Reshaping a nanobody against prefoldin subunit alpha

The surface that this nanobody covered on prefoldin subunit alpha from Methanosarcina acetivorans combined helices, bearing charged and hydrophobic side chains, with a largely nonpolar stretch of strand and loop. All structures and binding outcomes here were computed predictions, and none was measured.

Target sequence: MAEVSEEIRNLAARHQELQRQAEALRQEMGMIQTSISSCDQTIVTINELKAASEAGKPAETMVPVGFGSYVYAEVKNPDRIIVNLGAEFSAEETAEEAIETLNRRKEQLTKILEQMNASLTRLTQGMQTLEAEAAKLQPGQA

Starting nanobody: QWQLVESGGGLVQAGGSLRLSCTASGRVSLVTNTGWYRQTAGNEREWVAFILFDGGIYYADSVKGRFTISRDNAKNTVYLQMNSLKPEDTAVYYCARTHDLGGGRGSTTYWGQGTPVTVSS

Backbone model:
């Protein structure tokens, strides 16, 4: 009786730890997914500005001026891009170099996301095993 | 908490070489950027070299061609090979790590204690 209650508490503690790990992993995966989407959006914008400039059209964009307000501006040189790389580091690159840099980041983030997804699957399976073990000790409680 | 341990500093004559090491105690996130800063007395800490999570390597202009950064993920260690050292390279060298994916979101920087490097004439 007392030994069965201790086993159930131990299983519950282990289950909660796996649950915390899974939630932390999901949060990190969400940040990575947002970064991948941001890379895609930036590449689209760079290509649109280049295409307008090559067609002899104004390369227009909206520039924030604060308080959620914008002004329209014309981009004079869409082939000079300041890319924020993190770690307080930014690089000036051509449009082609910037797209290559952003694509390289996406590839690495995608590989990392695949590894995290595999880890999340293992955590989920571990939680299911602990739930099954707990159910054997207290039939009818799921 | 991670701790960063630098090693490899010391006293060397101009024209000499040193190799600095930065080792993290524990497992590091796969999206970590690691690099080196240096500081002389009375000055702001300045960036020296960085290796980003995506493999990008960047150097300050003052060290290009003389310094080489590299990474050994199995040992959680980043190296800075410093060749052709000049008296102007005299500083305390700090290892820095950040979990910063870029795009202006910012992140916390974790610092080592620093390792002194002195280059004599």
């Amino acid at each position: 009786m007392a030994e069965v209650s201790e086993e159930i508490r131990n299983l519950a503690a282990r289950h909660q730890e796996l649950q915390r790990q899974a939630e932390a992993l999901r949060q990190e995966m969400g940040m990575i997914q947002t970064s991948i989407s941001s890379c895609d959006q930036t590449i689209v914008t760079i290509n649109e500005l280049k295409a307008a400039s090559e067609a002899g059209k104004p390369a227009e964009t909206m520039v924030p001026v604060g308080f959620g307000s914008y002004v329209y501006a014309e981009v004079k040189n869409p082939d000079r891009i300041i890319v924020n790389l993190g770690a307080e580091f930014s690089a000036e690159e051509t449009a082609e170099e910037a797209i290559e840099t952003l694509n390289r980041r996406k590839e690495q983030l995608t590989k990392i996301l695949e590894q995290m997804n595999a880890s999340l699957t293992r955590l989920t399976q571990g939680m299911q095993t602990l739930e099954a073990e707990a159910a054997k000790l207290q039939p009818g409680q799921a | 908490q991670w701790q960063l341990v630098e090693s490899g500093g010391g006293l060397v004559q101009a024209g000499g070489s040193l190799r600095l090491s930065c080792t993290a105690s524990g497992r590091v996130s796969l999206v970590t950027n690691t690099g080196w800063y240096r500081q002389t007395a009375g000055n702001e800490r300045e960036w020296v070299a960085f290796i980003l999570f995506d493999g990008g390597i960047y150097y300050a202009d003052s060290v290009k061609g003389r310094f080489t950064i590299s990474r050994d993920n199995a040992k959680n260690t980043v190296y800075l090979q410093m060749n052709s050292l000049k008296p102007e390279d005299t500083a305390v060298y700090y290892c820095a790590r950040t979990h910063d994916l870029g795009g202006g979101r910012g992140s916390t920087t974790y610092w080592g204690q620093g390792t002194p490097v002195t280059v004599s004439s």

Numbering ran sequentially along each chain, and residues belong to the nanobody unless marked as the target's. Each design was built on the current lead, initially the starting nanobody, and compared with it.

The first design combined p.Asp54Trp in CDR2 with p.Ser107Gln in CDR3. Asp54 had formed a salt bridge with target Arg105, while Ser107 had no stable partner. The pair was predicted to enhance affinity and became the current lead. Trp54 lay against target Thr101, Arg104, Arg105 and Gln108, Gln107 grazed the target strand, and Asp100 took over the salt bridge. The broad indole probably suited the nonpolar stems of those helical side chains, though neither substitution was tested alone.

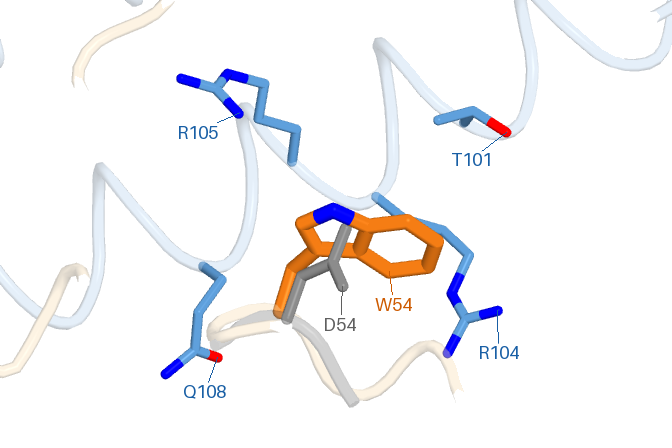
The p.Asp54Trp site, with the old side chain gray, the new one orange, and target Thr101, Arg104, Arg105 and Gln108 blue. The close-ups each come from a single predicted structure, whose polar contacts are dashed; the description keeps to bonds found in a majority of the models.

Next, p.Asn33Val and p.Asp100Ser replaced a CDR1 residue hydrogen-bonded to the backbone of target Leu85 and the acidic partner of target Arg105. Predicted binding was greatly diminished. Val33 rested on target Leu85 and Gly86, and Ser100 still hydrogen-bonded to target Arg105. Those contacts apparently could not replace the strand hydrogen bond and the charge pair.

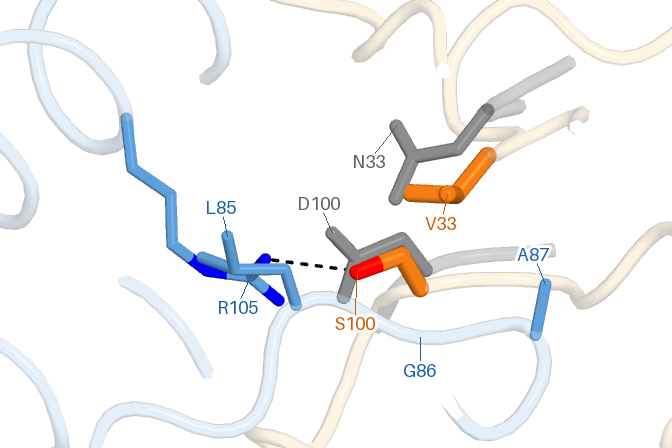
The p.Asn33Val and p.Asp100Ser sites with target Leu85, Gly86, Ala87 and Arg105.

Within CDR3 came p.Thr98Ile, p.His99Arg and p.Leu101Ile. Thr98 had hydrogen-bonded to the backbone of target Ala87, His99 had been unengaged, and Leu101 had touched target Met31 and Ser35. Modelled binding got worse. Arg99 paired with target Glu28 and Ile101 reached target Ile32, but Ile98 lacked the hydroxyl for its bond and CDR1 lost contacts, which may have outweighed the gains.

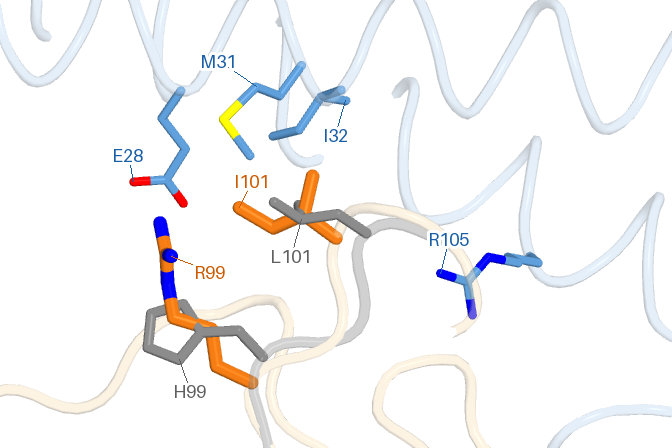
The p.Leu101Ile and p.His99Arg sites with target Glu28, Met31, Ile32 and Arg105.

The substitutions p.Ser29Glu and p.Phe50Ile replaced a hydrogen-bond partner of target Glu28 and a ring lying on target Ala87 and Phe89. They were computed to be roughly affinity-neutral. Glu29 sat near the like-charged target Glu28, and Ile50 only brushed the target. These seemingly unfavorable contacts did not explain the tolerance.

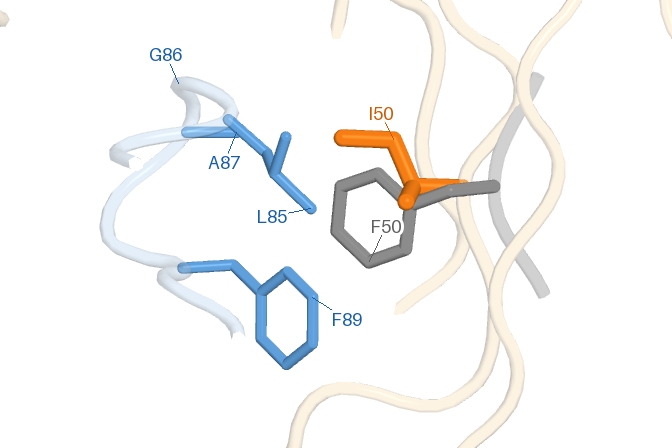
The p.Phe50Ile site with target Leu85, Gly86, Ala87 and Phe89.

Another design carried p.Thr98Ser and p.Gln107Gly. Thr98 had pressed against target Gly86 and Ala87, while Gln107 had skimmed target Asn84 and Gly86. Expected binding was diminished. Ser98 kept the hydrogen bond but lost the packing, and Gly107 made no lasting contact. Threonine's methyl group may have mattered, or glycine may have loosened the loop.

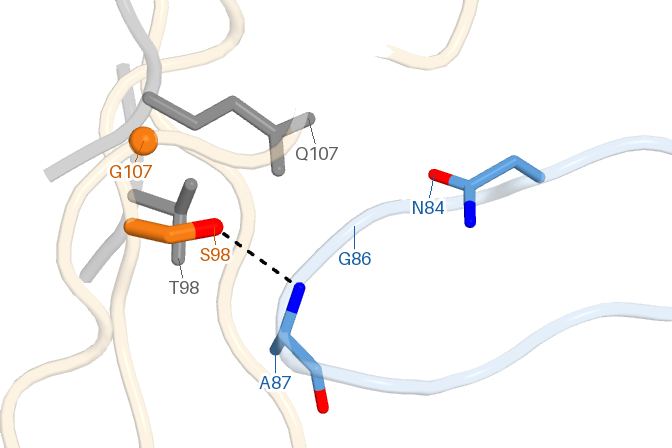
The p.Thr98Ser and p.Gln107Gly sites with target Asn84, Gly86 and Ala87.

The reversions p.Trp54Asp and p.Gln107Ser came with p.Asp100Ile. Trp54 had covered the helix around target Arg105, Asp100 had paired with that arginine, and Gln107 had grazed the strand. Predicted binding got worse. Asp54 formed salt bridges with target Arg104 and Arg105, but Ile100 made only glancing contact. The new charge pairs seemed a poor exchange for Trp54 and Asp100 together.

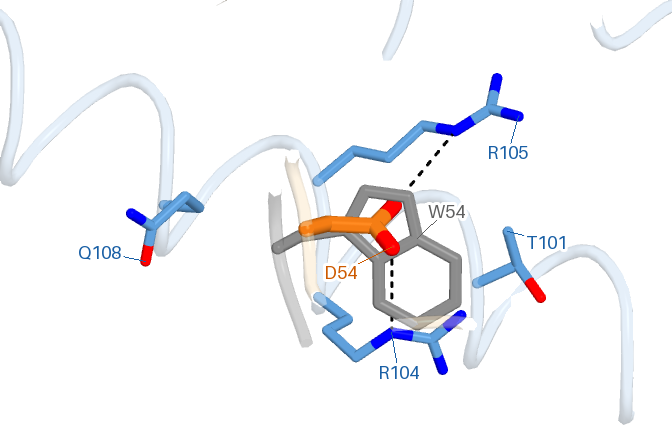
The p.Trp54Asp site with target Thr101, Arg104, Arg105 and Gln108.

Then p.Trp54Asp was joined by p.His99Arg and p.Leu101Gly, replacing the helix-covering indole, an unengaged histidine and the leucine on target Met31. The set was predicted to reduce affinity. Asp54 again paired with both target arginines and Arg99 with target Glu28, while Gly101 scarcely reached target Met31. Added salt bridges apparently did not make up for lost packing.

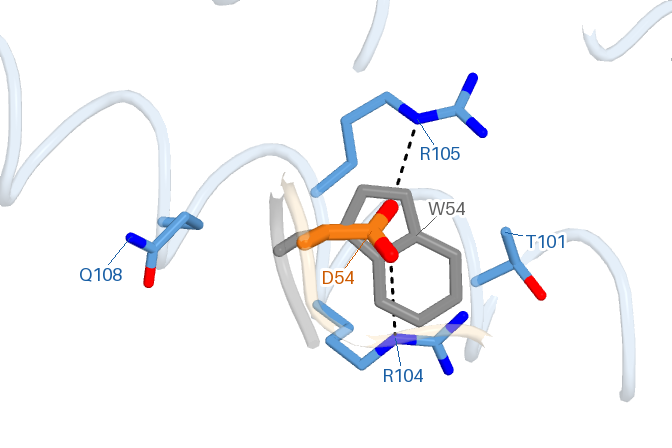
The p.Trp54Asp site with target Thr101, Arg104, Arg105 and Gln108.

Pairing p.Asn33Met with p.Leu101Gly altered the partners of target Leu85 and Met31, respectively. Computed binding was sharply diminished. The nanobody could not be placed reliably, so its contacts offered no explanation, although losing a hold on both strand and helix was a plausible cause.

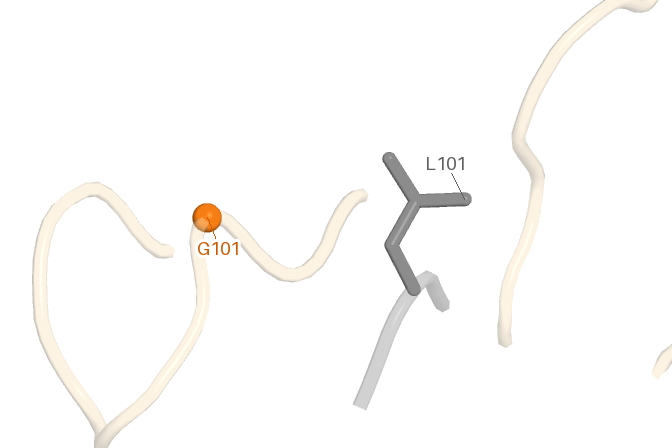
The p.Leu101Gly site, with the earlier nanobody overlaid on the new pose.

The substitutions p.Leu52Met and p.Thr109Phe changed a residue resting on target Leu85 and one just reaching target Ala87. Modelled binding got better, and this design became the current lead. Met52 spread across target Leu85, Gly86 and Phe89, while Phe109 covered target Ala87 and Glu88. Broader packing on the strand and loop probably helped, even though Asn33 lost its hydrogen bond.

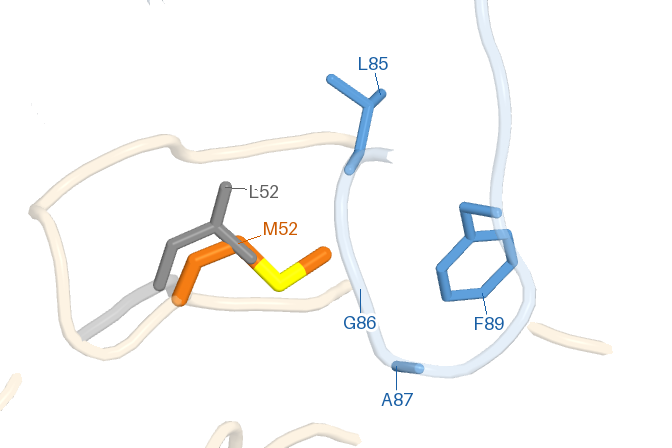
The p.Leu52Met site with target Leu85, Gly86, Ala87 and Phe89.

Next came p.Gly102Leu and p.Phe109Thr, replacing a glycine that brushed target Ser35 and the ring on target Ala87 and Glu88. The prediction was approximately affinity-neutral, so neither was kept. Leu102 met target Thr34, Thr109 retained little contact, and Asn33 and Tyr37 regained hydrogen bonds to the target backbone. Gains and losses may have cancelled.

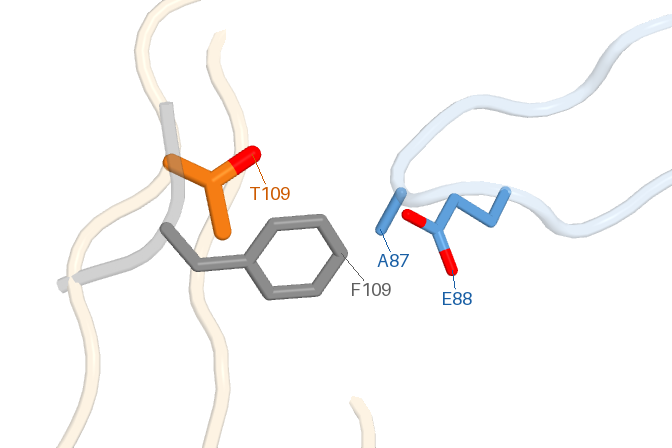
The p.Phe109Thr site with target Ala87 and Glu88.

Before p.Ser29Thr and p.Gly55Tyr, Ser29 had hydrogen-bonded to target Glu28, and the Gly55 backbone to target Arg104. Predicted binding was greatly diminished. Thr29 hardly reached its former partner, while Tyr55 contacted target Leu85, Glu93, Thr101 and Arg104. Nearby Phe53 lost its packing on target Arg105 and Gln108, suggesting that the added bulk disturbed CDR2.

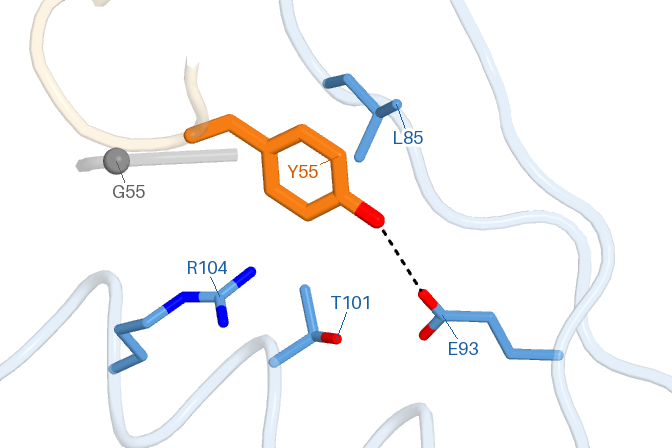
The p.Gly55Tyr site with target Leu85, Glu93, Thr101 and Arg104.

A further design combined p.Met52Thr, p.His99Arg and p.Gly102Leu. Met52 had spanned target Leu85, Gly86 and Phe89, whereas His99 and Gly102 had made little or no contact. Expected binding got better, making this the current lead. Thr52 still touched target Leu85, Arg99 paired with target Glu28, Leu102 made only light contacts, and Asn33 and Tyr37 bonded to the target backbone again. The salt bridge and restored bonds may have helped, although Arg99 had also appeared in designs that fared worse.

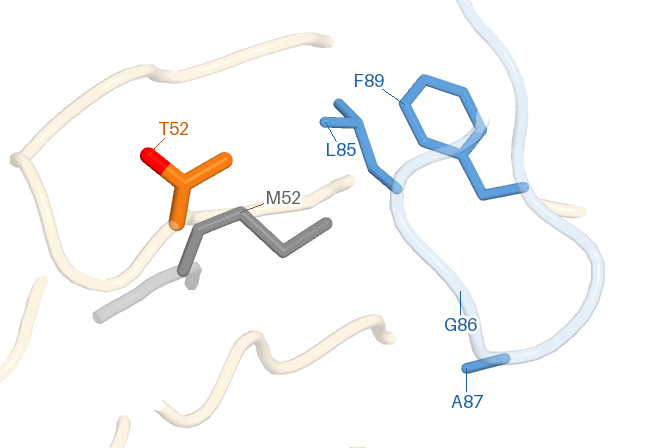
The p.Met52Thr site with target Leu85, Gly86, Ala87 and Phe89.

Then p.Arg99Leu and p.Phe109Thr replaced the partner of target Glu28 and the ring over target Ala87 and Glu88. They were predicted to be about affinity-neutral and were not retained. Leu99 found no partner, and Thr109 touched target Ala87. Arg27 now paired with target Glu28 and Val31 regained packing, perhaps compensating.

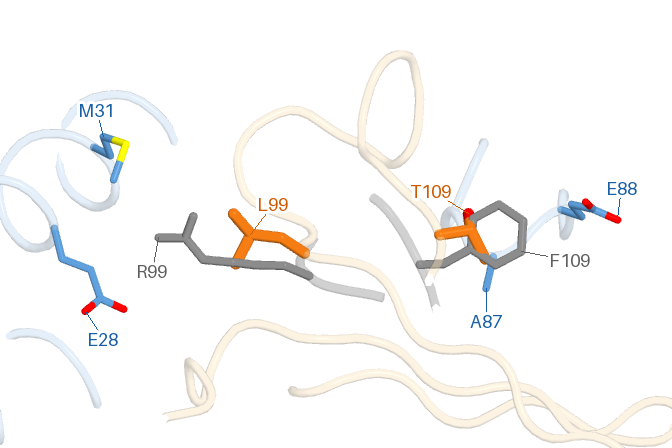
The p.Phe109Thr and p.Arg99Leu sites with target Glu28, Met31, Ala87 and Glu88.

The substitutions p.Trp54Ala and p.Leu101Trp shrank the residue spanning target Leu85 and the helix around target Arg105, and enlarged the one on target Met31 and Ile32. Modelled binding was severely diminished. No dependable arrangement emerged, so a gap at one site and crowding at the other remained conjecture.

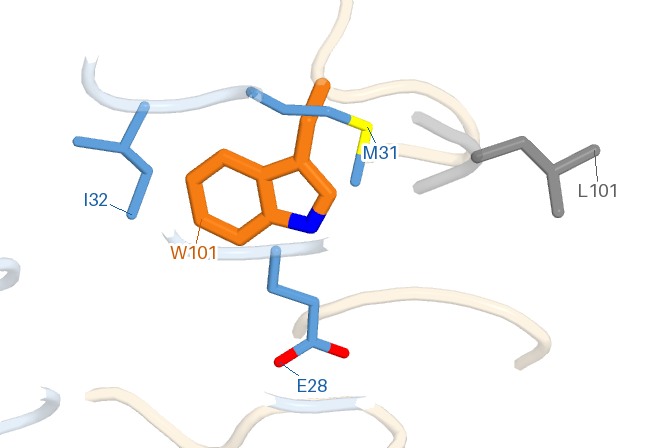
The p.Leu101Trp site with target Glu28, Met31 and Ile32, the earlier nanobody overlaid on the new pose.

Together, p.Trp54Asp, p.Arg99Gly and p.Asp100Leu replaced the same indole and the salt-bridge partners of target Glu28 and Arg105. Predicted binding got much worse. The nanobody's position was too uncertain to assign contacts, possibly because aromatic packing and charge pairing were removed at once.

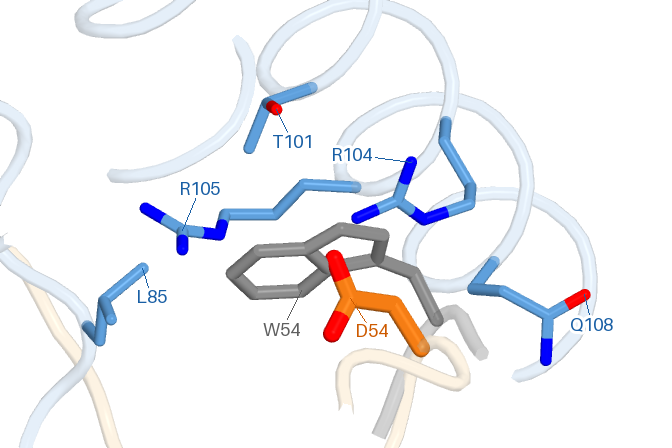
The p.Trp54Asp site with target Leu85, Thr101, Arg104, Arg105 and Gln108.

Another combination was p.Gly55Asp, p.Asp100Arg and p.Phe109Leu. Gly55 had bonded to target Arg104, Asp100 had paired with target Arg105, and Phe109 had covered target Ala87 and Glu88. The prediction was strongly affinity-reducing. Leu109 kept those loop contacts, but Asp55 lost the backbone bond, and Arg100, though hydrogen-bonded to target Ser35, lay against target Arg105. Repulsion between the arginines probably contributed.

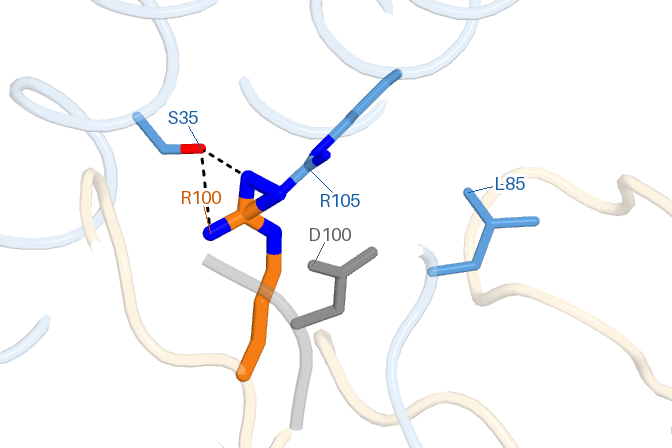
The p.Asp100Arg site with target Ser35, Leu85 and Arg105.

The best design overall was the twelfth, which differed from the start by p.Leu52Thr, p.Asp54Trp, p.His99Arg, p.Gly102Leu, p.Ser107Gln and p.Thr109Phe. Its predicted binding was far better than the starting nanobody's, with moderate confidence in the modelled interface.

Final nanobody: QWQLVESGGGLVQAGGSLRLSCTASGRVSLVTNTGWYRQTAGNEREWVAFITFWGGIYYADSVKGRFTISRDNAKNTVYLQMNSLKPEDTAVYYCARTRDLLGGRGQTFYWGQGTPVTVSS

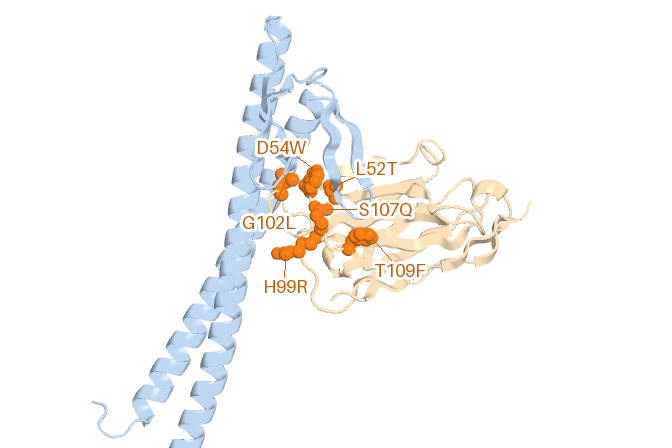
The whole final complex, with the target pale blue, the nanobody pale orange, and side chains that differ from the start as orange spheres.

The predictions favored a binder that gripped the helix around target Arg105 with aromatic rings at positions 53 and 54, glycine at 55 and aspartate at 100. They also favored leucine at 101 against target Met31 and Ile32. Along the target's strand and loop, they favored polar Asn33 and Thr98 beside the backbone, with Trp47, Phe50 and Tyr58 covering the hydrophobic patch of target Leu85 and Phe89. Positions 50, 52, 99, 102 and 109 allowed more variety, and target Glu28 could pair with an arginine from either CDR1 or CDR3. The predictions disfavored designs that shrank Trp54, enlarged Gly55, neutralized or reversed the charge of Asp100, or replaced Asn33, Thr98 or Leu101. Because substitutions always came in groups, each of these preferences remained an inference.